Researcher: The target is glutaredoxin-1 from Poxviridae: MAQKFVTDKIKEDRITLFIKEGCPFCKRAIDFLTQRQFRKYKLSIYDIAEFKQEHELRDYFYTSTGANTVPRIFIGLTSIGGYSDMIELYQTGELYDMISVAKC

The starting antibody Fv, with heavy (HC) and light (LC) chains each numbered sequentially, is: VH: EVQLVESGGGLVQPGGSLRLSCAASGFDLSRYYMHWVRQAPGKGLEWVAYIHPYLGKIYYADSVKGRFTISADTSKNTAYLQMNSLRAEDTAVYYCARGKIIDLVPPGAPGPIEYWGQGTLVTVSS VL: DIQMTQSPSSLSASVGDRVTITCRASQSILLLLAWYQQKPGKAPKLLIYSARKLQSGVPSRFSGSRSGTDFTLTISSLQPEDFATYYCQQSYSRSPTFGQGTKVEIK

Backbone model:
Amino acid sequence: MAQKFVTDKIKEDRITLFIKEGCPFCKRAIDFLTQRQFRKYKLSIYDIAEFKQEHELRDYFYTSTGANTVPRIFIGLTSIGGYSDMIELYQTGELYDMISVAKC
Amino acid sequence: EVQLVESGGGLVQPGGSLRLSCAASGFDLSRYYMHWVRQAPGKGLEWVAYIHPYLGKIYYADSVKGRFTISADTSKNTAYLQMNSLRAEDTAVYYCARGKIIDLVPPGAPGPIEYWGQGTLVTVSS
Amino acid sequence: DIQMTQSPSSLSASVGDRVTITCRASQSILLLLAWYQQKPGKAPKLLIYSARKLQSGVPSRFSGSRSGTDFTLTISSLQPEDFATYYCQQSYSRSPTFGQGTKVEIK
């Protein structure tokens, strides 16, 4: 159920965010990924409230990616973690490397 | 405290079978990639198989595919490796190991290995 | 399968030396490389994961770096307990392969 919900939403050709409305780090992630240097990449955003049993979805994220917090960020089909993880990858130049391996 | 205790190793003739067990304690085995990794005497490490009961993932190295079966009994918190049609080249110390959950996860990939048992020796010799 | 090639296969060093071990992947594995230490008769121990991240309880003299498909383990000042065999492993694919190992010996 939770695994299928996530795998149905993530796609090889885009960046996918799982967020919750009102989350400050989710807003930061969205703001960052809508900047000019990222405009050419497809961005899909899903609020985890869309899934009926939120705790089951968070449990899936914990088991599969090591944290049950939002945002959960996927470059193509690859999980990269949350906001601070994304910023670290950006600062080392590796975020673009990951985008190029995906079909974004 | 995370512990992994392998058992079931021993001497077996070519073509024979053995079943290895990995009793886990201090964590819920169903929530991790559980691996078997082997090391032939004087040689390097060779990954053999993994299972993730919660995610429903099982995968084998080509060298053992069709002969070995990995499984788990989550009620006993134990993983198993059924080894059939054993060959001399299967002679090794077999380690049970638990994967580390990390945030950077490609599709279908198990991540690195965090905890290792002390190993059990399998000798295949006539 | 993704081939992991370590170099050198062995090296001799003195206590206090800076030691560098290299691992090259046959294709892109992003950051998904781990380093393990193994002493004779013992199980391997995780040192570094995700190319650069230090496993809990591992001394800070160990570090990892990446340049493309080339990965490096560095021991900044070799200690007596660091004489061991070191393995890299990729976990990018479903078949997580190891390098052949690098033995670090007392000079």

Modeller: All structures and binding effects here are computed, not measured.

Researcher: What do HC Y54A in CDR-H2 and LC L31S in CDR-L1 do in round one?

Modeller: Predicted affinity falls, so the start remains the reference. Alanine gives up the tyrosine's packing against target Y60 and T63, while serine trades packing on target E94 for a hydrogen bond. Both shrink the side chain, probably leaving less surface buried.

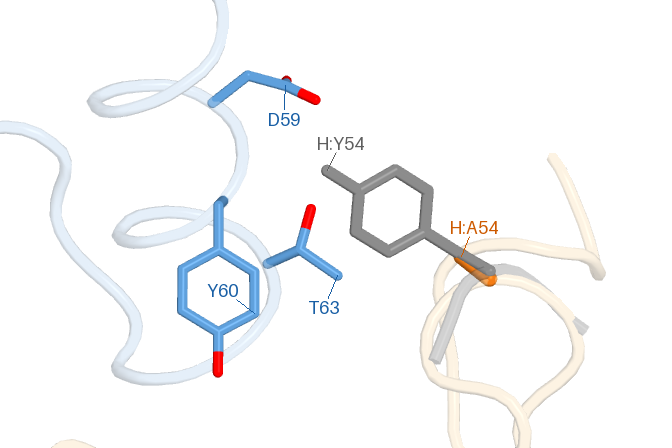
HC Y54A beside target D59, Y60 and T63, with the old side chain gray, the new one orange and target residues blue. Only one of the repeated predictions is pictured each time, with dashes for its possible hydrogen bonds; the text counts only contacts that most of the models share.

Researcher: Round two pairs HC P107W in CDR-H3 with LC Y92F in CDR-L3.

Modeller: They are predicted to be tolerated, ranking about level, and are not kept. Tryptophan retains proline's contact with target L77 and reaches T7. Its backbone also hydrogen-bonds to L77, plausibly using the NH that proline lacks. LC 92 loses a marginal touch on target V101. The added contacts don't explain the flat result.

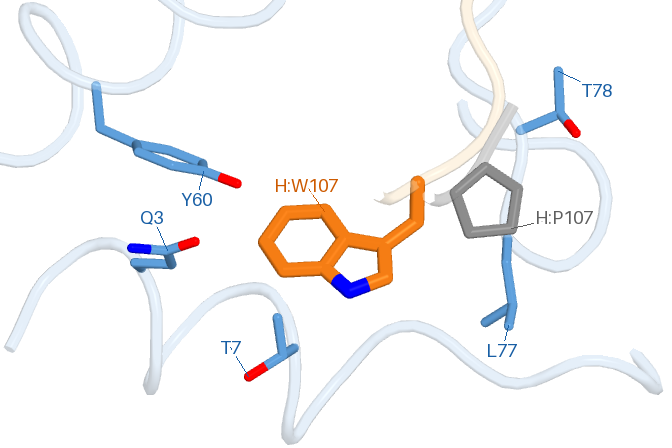
HC P107W near target T7, L77 and T78.

Researcher: What about HC L55I in CDR-H2 with LC L31F?

Modeller: The calculation strongly disfavors them. Isoleucine shifts from target Y60 to S64 and gains a backbone hydrogen bond to Q3. Phenylalanine adds target L89 and M98 to the E94 contact. Leaving Y60 or accommodating the ring may cost more than these gains repay.

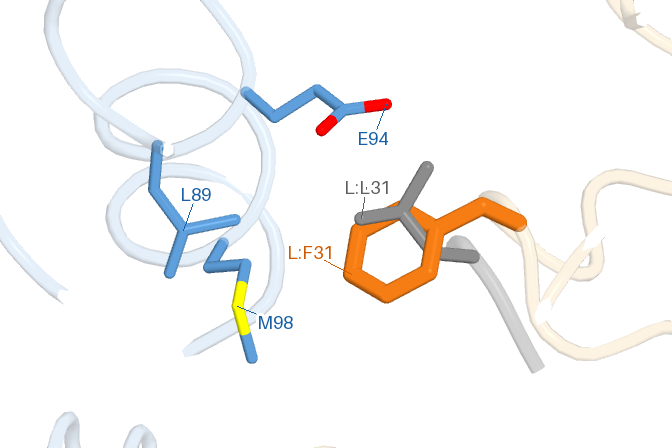
LC L31F with target L89, E94 and M98.

Researcher: Round four tries HC R31T in CDR-H1 and HC L104M in CDR-H3.

Modeller: That ranks far lower. In the reference, arginine forms a salt bridge with target D59 and a hydrogen bond to T63, while leucine rests against target I80 and M98. The edited binder cannot be placed reliably, so its contacts are unknown.

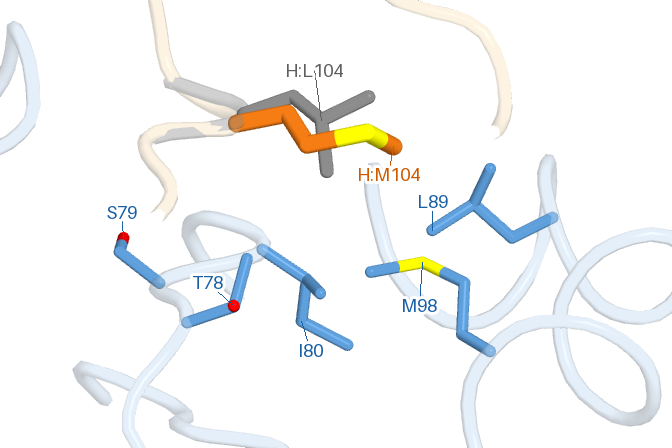
HC L104M with target I80, L89 and M98.

Researcher: And HC P107M with LC S28F in CDR-L1?

Modeller: Predicted affinity rises, making this the reference. Methionine reaches target I10, Y60 and F74, and bonds backbone to backbone with L77. Its flexible side chain may fit this hydrophobic patch better than proline or tryptophan. Phenylalanine covers target V101, which serine only grazes, taking over from LC L30. Either edit could supply the gain.

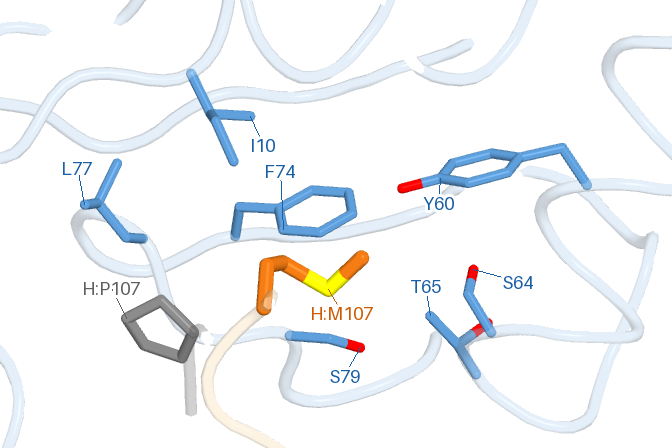
HC P107M among target I10, Y60, F74 and L77.

Researcher: Round six combines HC L55G and LC F28S.

Modeller: These are predicted to diminish binding sharply. Glycine loses the packing on target Y60 and the backbone bond to Q3, and neighboring HC Y54 also leaves Y60. Serine largely uncovers target V101, though LC L30 returns to it. Lost hydrophobic contact is a likely cause.

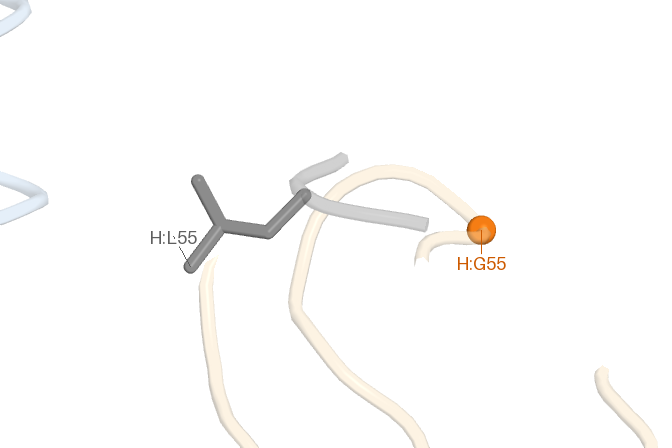
HC L55G, with the old binder overlaid on the new pose.

Researcher: How do the adjacent CDR-L1 edits LC L30Q and L31V fare?

Modeller: Predicted affinity falls steeply. Glutamine still lies against target M98, but offers a polar amide to a nonpolar partner, and the shorter valine scarcely reaches target E94. HC M107 also loses target I10, Y60 and F74, suggesting that the disturbance spreads across the interface.

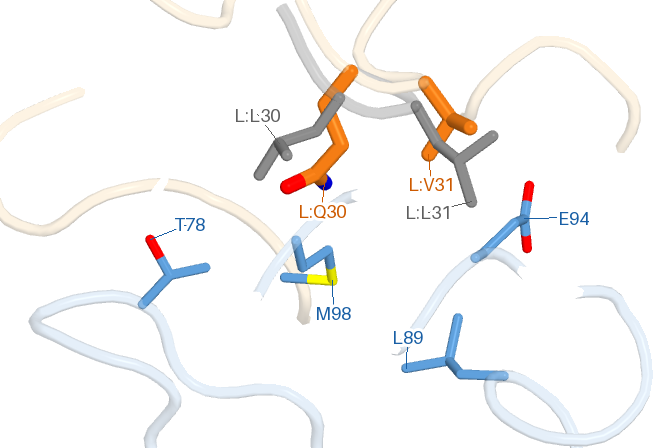
LC L30Q and L31V near target T78, E94 and M98.

Researcher: Round eight brings HC H52Y in CDR-H2 and LC L30M.

Modeller: The pair is heavily disfavored by the calculation. Tyrosine hydrogen-bonds to the backbone of target T63, which histidine only brushes. Methionine keeps target M98 and adds T78. HC L55 swaps its backbone bond to target Q3 for packing, but the contacts don't readily explain so large a drop.

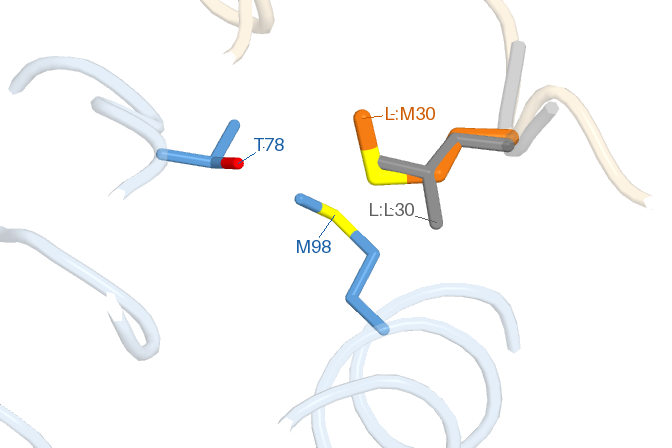
LC L30M beside target T78 and M98.

Researcher: What happens with HC I102V in CDR-H3 and LC Y92K?

Modeller: The design ranks lower. Valine, like isoleucine, only skims target S64 and T65, and lysine loses tyrosine's faint contact with target V101. These peripheral changes leave the cause unclear.

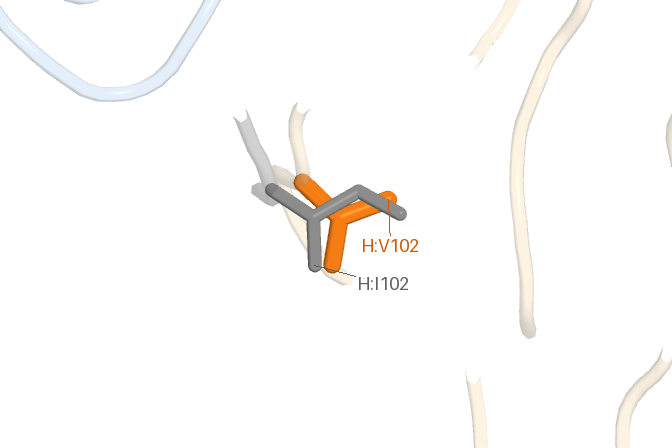
The HC I102V edit in close-up.

Researcher: Round ten tests HC R31H with LC F28I.

Modeller: They are predicted to be damaging. Histidine, shorter and mostly neutral, loses the salt bridge to target D59 and the hydrogen bond to T63. Isoleucine still covers target V101, so I suspect the arginine's loss, although HC L55 also loses its bond to target Q3.

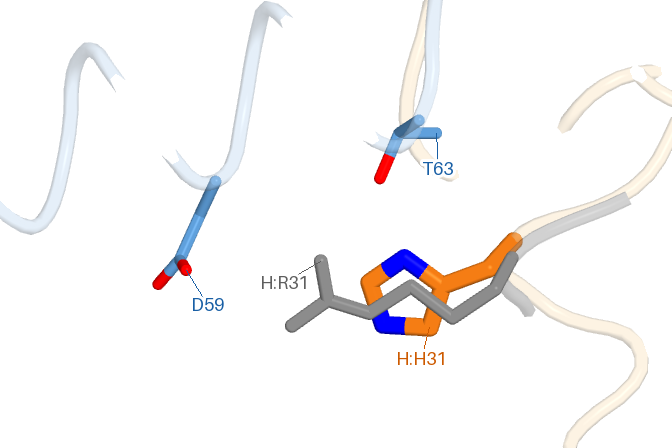
HC R31H with target D59 and T63.

Researcher: And HC L104S together with LC L30M?

Modeller: They rank far below the reference. Serine makes a backbone bond to target S79 but abandons the nonpolar I80 and M98, and HC M107 slips off target I10 and Y60. LC M30 again contacts target T78 and M98. Removing the HC leucine looks costly, but LC L30M appears in round eight's drop too and may share the blame.

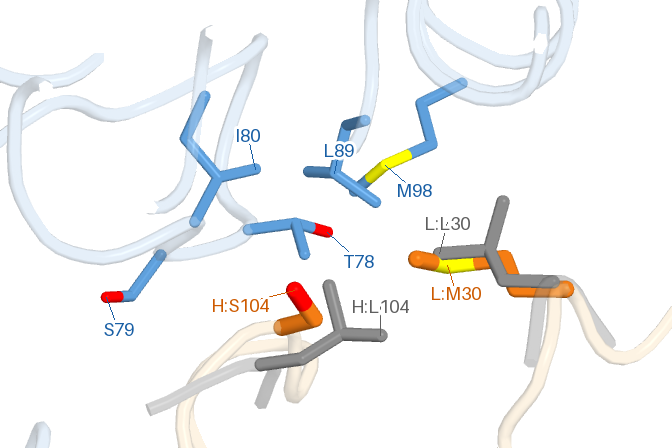
HC L104S and LC L30M near target T78, S79, I80 and M98.

Researcher: Round twelve changes two CDR-H3 neighbors, HC I101L and I102T.

Modeller: The calculation favors this pair, which joins the reference. Leucine settles against target Y62, whereas isoleucine only skirts the stretch from Y62 to G66; branching farther from the backbone may help it fit. Threonine remains peripheral. HC D103 gains a backbone bond with target G81, and LC L30 regains target V101. Neither edit is tested alone.

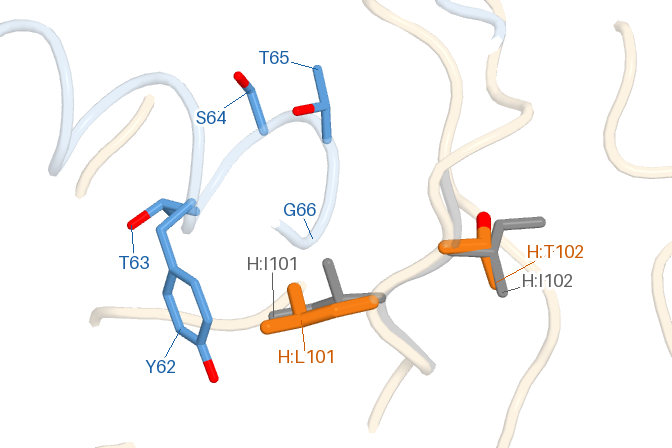
HC I101L and I102T along target Y62 through G66.

Researcher: What follows from HC Y54H and LC L31Y?

Modeller: A large fall in predicted affinity. Histidine keeps target T63 but loses the hydrogen bond to D59 and the packing on Y60. The new LC tyrosine stays on target E94 and hydrogen-bonds to D97, but framework residue LC R66 loses its salt bridge to E94. Either site could be responsible.

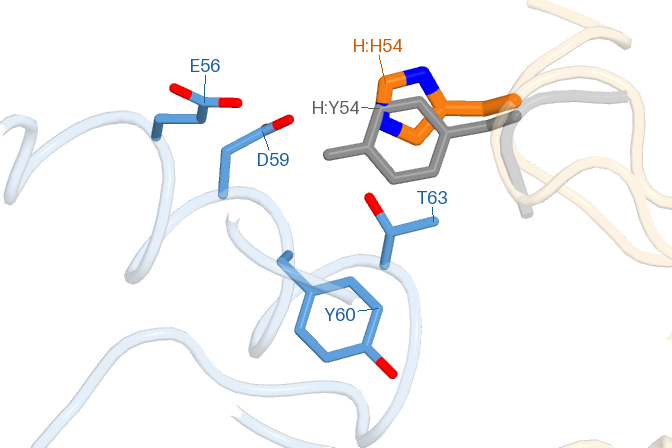
HC Y54H near target D59, Y60 and T63.

Researcher: Round fourteen tries HC M107P and LC F28S.

Modeller: Undoing round five is predicted to be very damaging. Proline touches target L77 but forfeits its backbone bond there, along with methionine's packing on I10, Y60, T65 and F74. Serine lets go of target V101. This supports the earlier pair without separating their contributions.

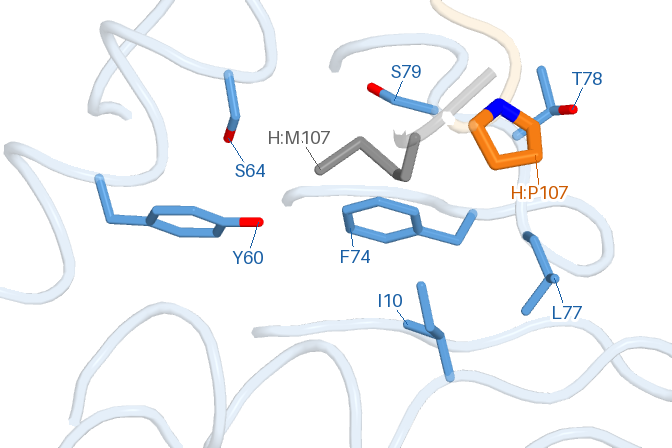
HC M107P among target I10, Y60, F74 and L77.

Researcher: How about HC D103G and P106R, both in CDR-H3?

Modeller: They are predicted to boost binding and are carried forward. Glycine removes a negative charge near target D85, keeps the backbone bonds to S79 and G81, and adds one to T65. Arginine, like proline, hardly meets target L77 and T78. Less repulsion and a more pliable loop are plausible reasons, though the arginine may contribute.

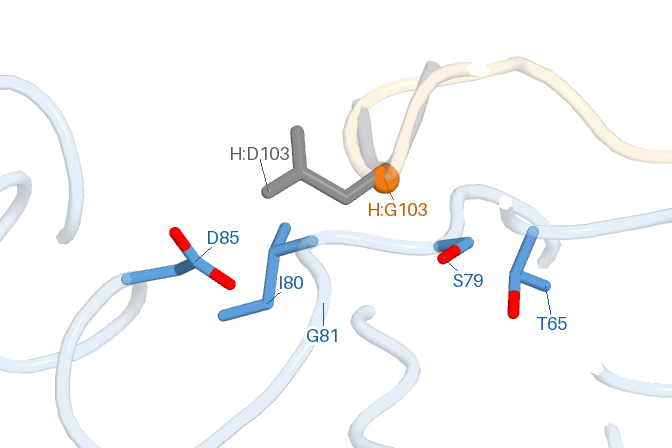
HC D103G with target T65, S79, G81 and D85.

Researcher: Which design is best overall?

Modeller: The one carrying HC I101L, I102T, D103G, P106R and P107M with LC S28F. It ranks far higher than the start, with a confidently predicted interface: VH: EVQLVESGGGLVQPGGSLRLSCAASGFDLSRYYMHWVRQAPGKGLEWVAYIHPYLGKIYYADSVKGRFTISADTSKNTAYLQMNSLRAEDTAVYYCARGKLTGLVRMGAPGPIEYWGQGTLVTVSS VL: DIQMTQSPSSLSASVGDRVTITCRASQFILLLLAWYQQKPGKAPKLLIYSARKLQSGVPSRFSGSRSGTDFTLTISSLQPEDFATYYCQQSYSRSPTFGQGTKVEIK

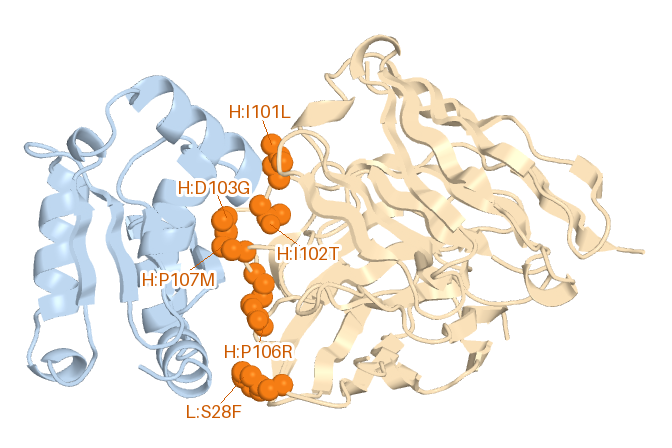
The final complex, with the target pale blue, the binder pale orange and side chains that differ from the start as orange spheres.

Researcher: What does this target want from a binder?

Modeller: The predictions favor a CDR-H3 whose backbone, at HC 103, 105 and 107, hydrogen-bonds to target T65, L77, S79 and G81. Around it they favor nonpolar side chains: HC L101 on target Y62, HC L104 on target I80 and M98, and a flexible HC M107 among target I10, Y60 and F74. Small, uncharged glycine appears to suit HC 103, near target D85.

Along the target helix bearing D59, Y60 and T63, they prefer a long, positive HC R31, an aromatic HC Y54 and an aliphatic HC L55. They also favor hydrophobic LC F28, L30 and L31 against target V101, M98 and E94, with LC R52 and R66 answering the acidic patch at target E94 and D97.

Since the edits come in pairs, each single-position preference is an inference. On that basis, avoid proline at HC 107, shrinking HC 31, 54, 55 or 104, and replacing the leucines at LC 30 and 31, even with larger residues that reach more of the target.